The surface this binder covers is a stretch of largely hydrophobic beta strands, bordered by loops with acidic residues and by a helix that mixes charged and nonpolar side chains. It belongs to an Enterobacteriaceae protein containing the C-terminal domain of the poly-beta-1,6-N-acetyl-D-glucosamine N-deacetylase PgaB.

The target sequence: MKADIFSRVAWQLRTRSGVNIYAWMPVLSWDLDPTLTRVKYLPTGEKKAQIHPEQYRRLSPFDDRVRAQVGMLYDDLAGHAAFDGILFHDDALLSDYEDASAAAIAAYQQAGFSGSLSEIRQNPEQFKQWTRFKSRALADFSVGLLKYFRT

The starting minibinder, 93 residues long: GVKVKVFDLKYFRVIVIEEDDSAIIKVYDKETGKRVSQNAAKLYKPQIFMRKRKKGRKVLVVIENGKVKVYEGKDLENYLRENNIVVIPIFPQ

All structures and outcomes here are computed predictions, not laboratory measurements. Each candidate makes one swap in the template, the best binder so far.

R35V is predicted to be binding-neutral. The binder's loop arginine forms a salt bridge with target D96, whereas valine finds no lasting partner. The bridge seems to add little, as is common for charge pairs exposed to water, and the template stays.

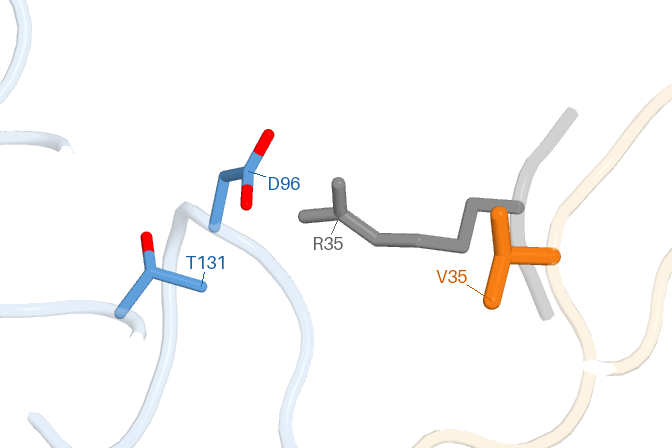
R35V near target D96 and T131, with the old side chain gray, the new one orange and target residues blue. Dashes in these pictures mark polar contacts in a single prediction; the text follows the consensus of the predictions, so the two can differ.

The sequence containing R51L is predicted to bind the target far more tightly. Both side chains rest against target D90 from the binder's fifth strand. With leucine, binder S37 also meets D90, while binder R35 loses its bridge and binder I88 leaves target I21. These contacts do not explain so large a gain, though leucine may be cheaper to bury than an arginine without a salt bridge. R51L enters the template.

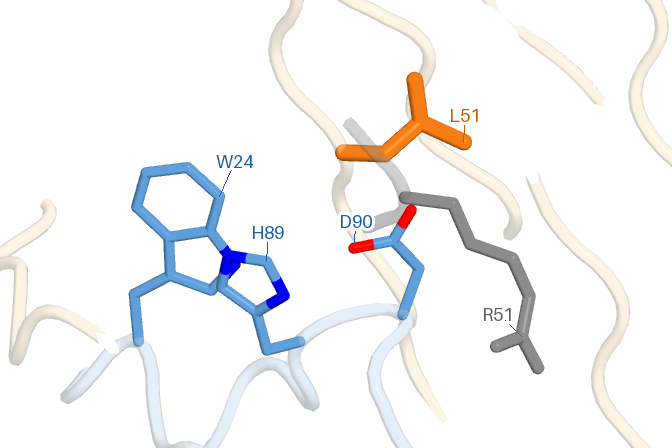
R51L with target W24, H89 and D90.

The A40E variant is modelled as a much weaker binder than the template. Alanine, in the fourth strand, fits against S135 and A139 of the target helix. Glutamate keeps those neighbours and adds packing and a backbone hydrogen bond at target R136. More contacts need not help: fitting a longer, charged group here probably costs more than they return.

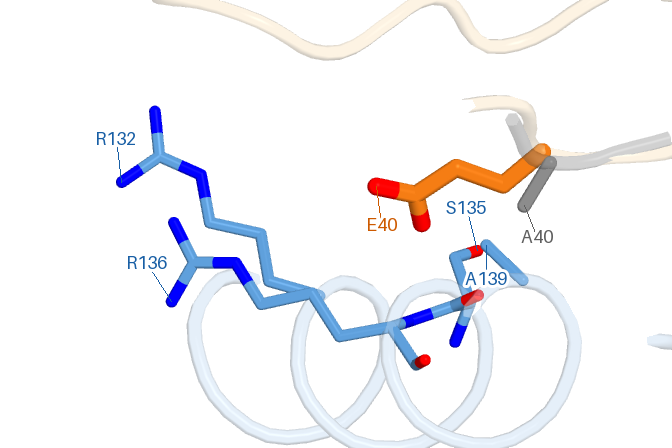
A40E with target R132, S135, R136 and A139.

Here's what I88W does to this binder: it leaves predicted affinity about the same. This eighth-strand residue pairs its backbone with target Y22 and W24 and lays its side chain against target F6 and V9. Tryptophan preserves all that and reaches target F83, but the added surface apparently brings no net benefit. Isoleucine stays.

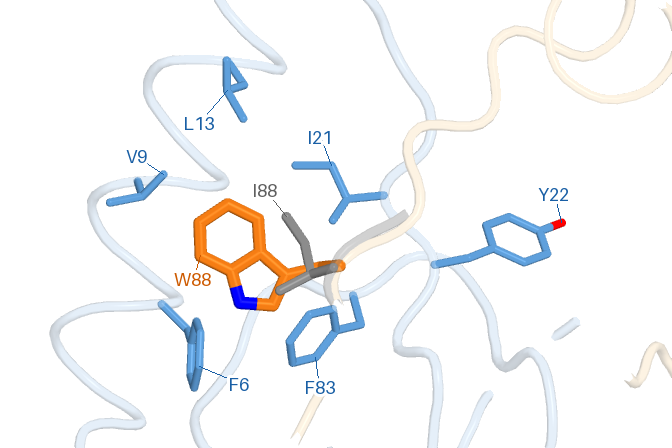
I88W with target F6, V9, Y22 and F83.

Here's the takeaway for K52L: predicted binding deteriorates. Lysine and leucine both lie against target W24 from the fifth strand, so the contacts leave the loss unexplained. Perhaps the flexible, positively charged lysine suits the aromatic ring better than a branched hydrocarbon does.

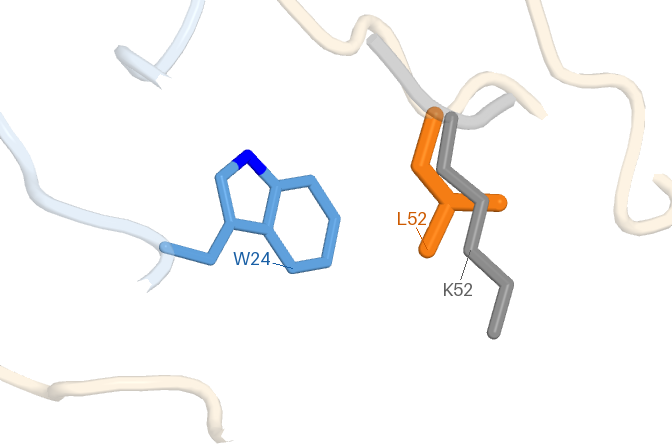
K52L beside target W24.

S37D is a loss for predicted binding. The fourth-strand serine sits against target D90, and aspartate puts a negative charge next to that carboxylate. Repulsion is the likely cost, and the return of the salt bridge between binder R35 and target D96 does not make up for it.

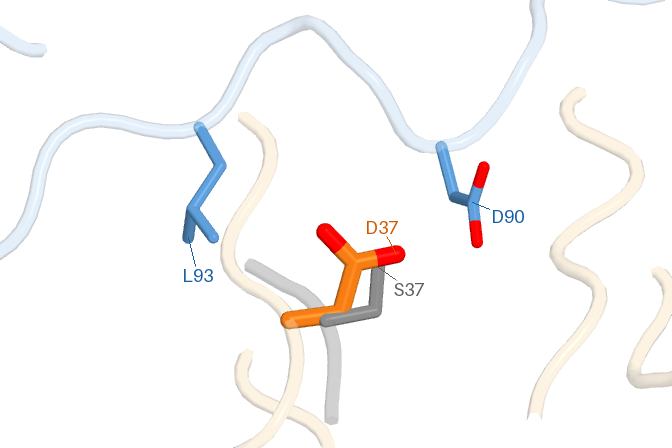
S37D with target D90 and L93.

The sequence containing K42Y is expected to bind more tightly. Lysine, in the fourth strand, forms a salt bridge with target D140 but also lies near the positive target R136. Tyrosine hydrogen-bonds to D140 and spreads over R136, A139, D140 and V143 of the target helix, while binder D20 gains a bridge to target R132. A neutral ring plausibly suits this mixed patch because neither charge repels it. K42Y is carried forward.

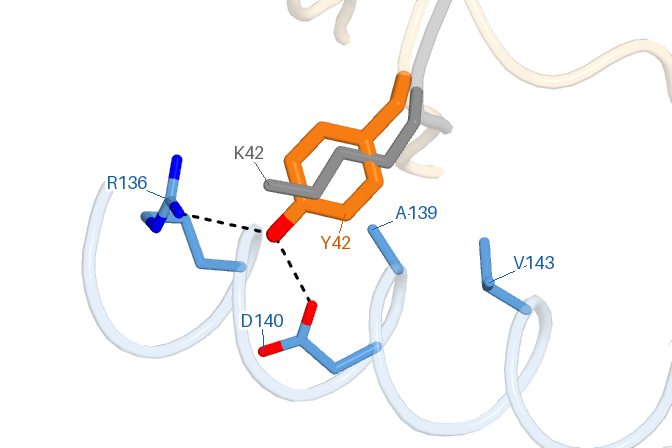
K42Y with target R136, A139, D140 and V143.

The D20W variant is about level with the template in computed binding. The loop aspartate gives up its salt bridge with target R132, and tryptophan makes no persistent contact in its place. This bridge too looks dispensable, but with nothing gained the template keeps D20.

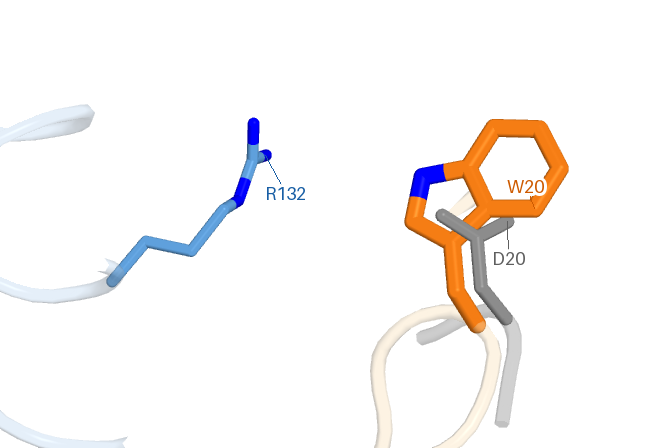
D20W near target R132.

Here's what S37L does: it lowers predicted affinity. In the current template, the serine both touches and hydrogen-bonds to target D90, whereas leucine only grazes target D90 and L93. Taken with S37D, this suggests that the position needs a small, uncharged hydrogen-bond donor.

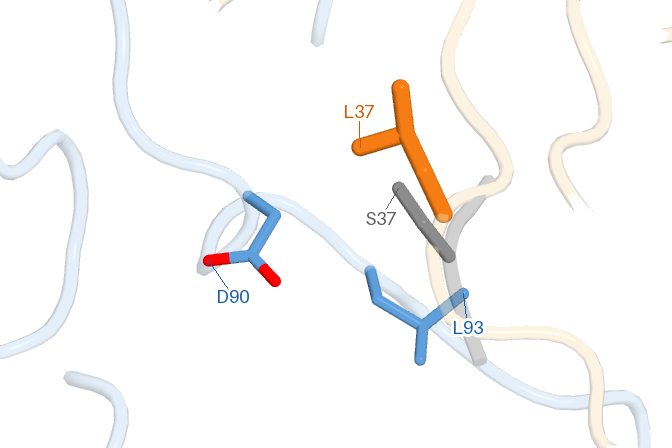
S37L with target D90 and L93.

The takeaway for M50V is that modelled binding deteriorates sharply. Methionine, in the fifth strand, nestles against target W24 and L87 and pairs its backbone with target F88. Valine retains these contacts but loses a backbone hydrogen bond to W24, and binder S37 parts from target D90. A short side chain branched at the beta carbon may seat this strand differently on the target.

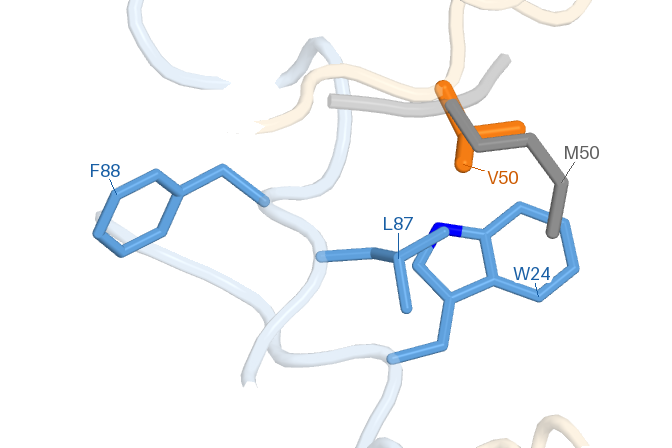
M50V with target W24, L87 and F88.

I85W is a predicted loss for binding. The eighth-strand isoleucine leans on target Y22, and tryptophan extends that contact to target N20 and L87. The contacts show no obvious penalty, although the bulky ring may crowd a strand that must lie close to the target's backbone.

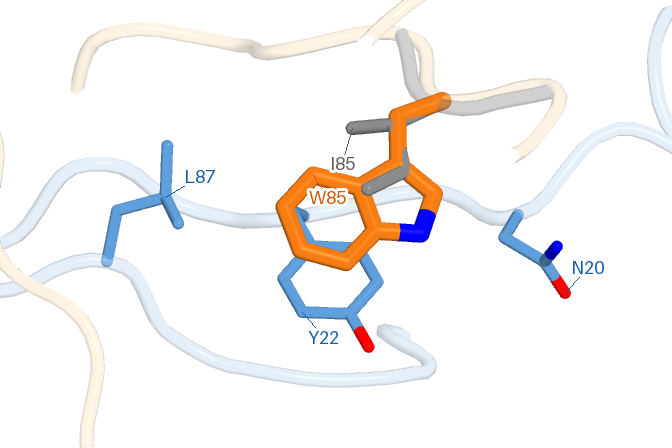
I85W with target N20, Y22 and L87.

The sequence containing N83Y is computed to bind about as tightly as before. This residue in the binder's helix makes a backbone hydrogen bond to target N20 with either side chain, which probably explains the tolerance. The template is unchanged.

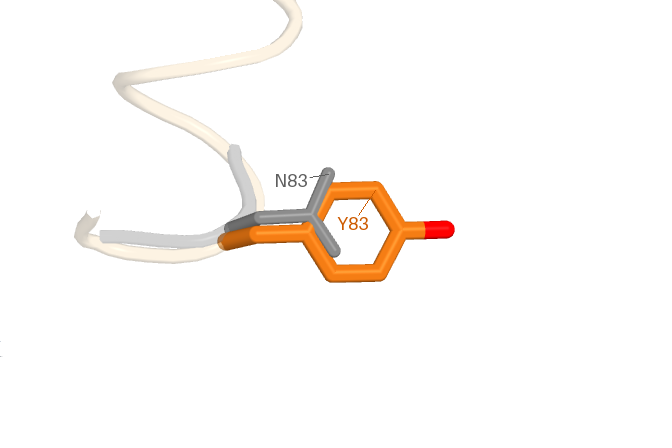
N83Y, with no target residue near enough to be drawn.

The M50L variant is essentially no different from the template in predicted binding. Leucine keeps the packing against target W24 and L87, the pairing with target F88 and, unlike valine, the backbone hydrogen bond to W24. The position thus seems to accept a hydrophobic side chain that is longer than valine and unbranched at the beta carbon. Methionine remains.

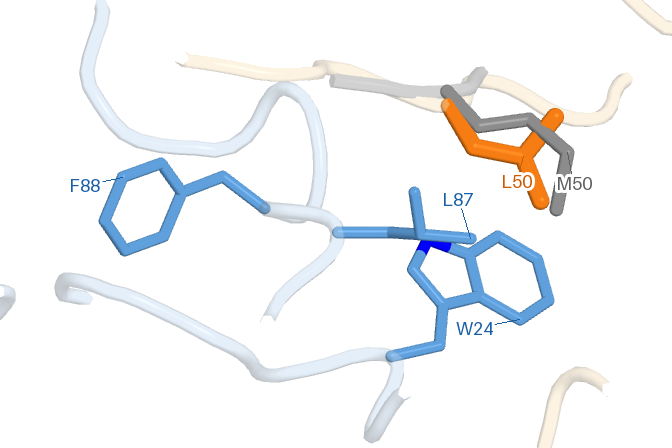
M50L with target W24, L87 and F88.

Here's what L80F does to this binder: it raises predicted affinity. Leucine in the binder's helix has no sustained contact with the target, but phenylalanine reaches target L87. The ring likely extends the hydrophobic cluster that binder I48 and M50 form around that residue. L80F joins the template.

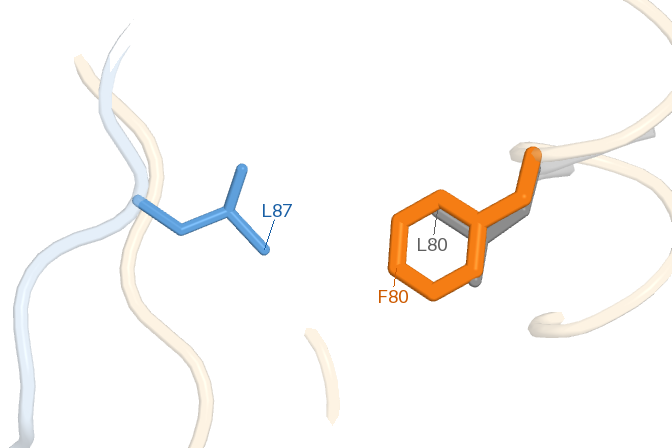
L80F beside target L87.

Here's the takeaway for Q38M: binding is expected to deteriorate. At this fourth-strand position, glutamine and methionine both merely brush target A92, L93 and L94, so the contacts offer no clear reason. A polar side chain may be preferable where so little packing is available.

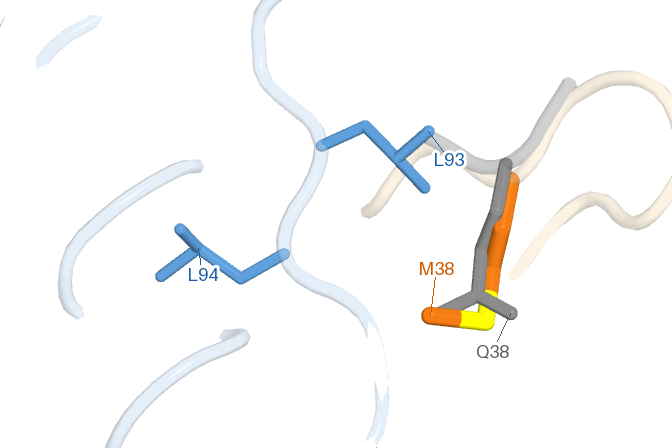
Q38M with target L93 and L94.

Y42E is a large loss for predicted binding. Tyrosine's packing against target A139 and D140 disappears along with its hydrogen bond, and glutamate sets a negative charge beside D140. Lysine and glutamate each meet a like charge on this helix, which may be why the neutral ring outranks both.

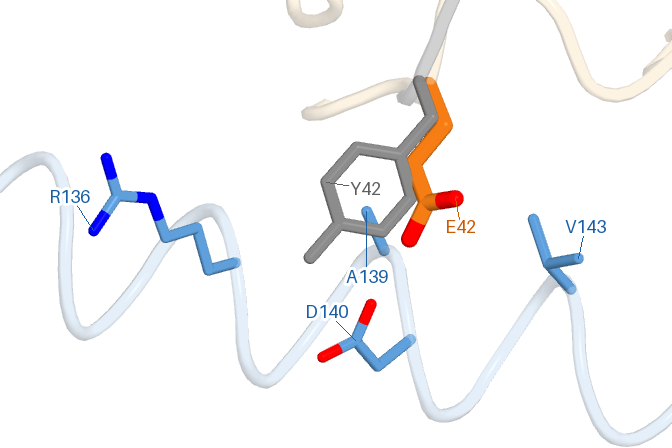
Y42E with target R136, A139, D140 and V143.

The best design of the series carries R51L, K42Y and L80F. It ranks far above the start in predicted binding, and its interface is modelled with confidence.

Its sequence: GVKVKVFDLKYFRVIVIEEDDSAIIKVYDKETGKRVSQNAAYLYKPQIFMLKRKKGRKVLVVIENGKVKVYEGKDLENYFRENNIVVIPIFPQ

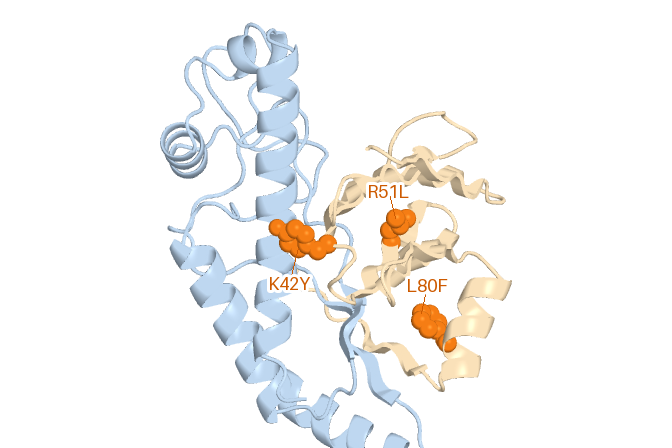
The final complex, with the target pale blue, the binder pale orange and the side chains that differ from the start as orange spheres.

The predictions favor a binder that pairs its backbone with the target's strands: binder residues 84, 86, 88 and 90 with target N20, Y22 and W24, and binder residues 48 and 50 with target F88. Around that pairing, they favor methionine or leucine at binder position 50 and phenylalanine at 80, both against target L87, along with leucine at 51, lysine at 52 and isoleucine at 85. Facing the target helix, the preferred binder residues are a small alanine at 40 and a neutral, hydrogen-bonding tyrosine at 42. Beside the target's D90 loop, they are serine at 37 and glutamine at 38.

The predictions argue against acidic side chains at binder positions 37, 40 and 42, valine at 50, tryptophan at 85, and the hydrophobic replacements tried at 37, 38 and 52. They are largely indifferent to the loop salt bridges from 20 and 35 and to the larger rings tried at 83 and 88. On this surface, how well a side chain fits its neighbours appears to matter more than how many of them it touches.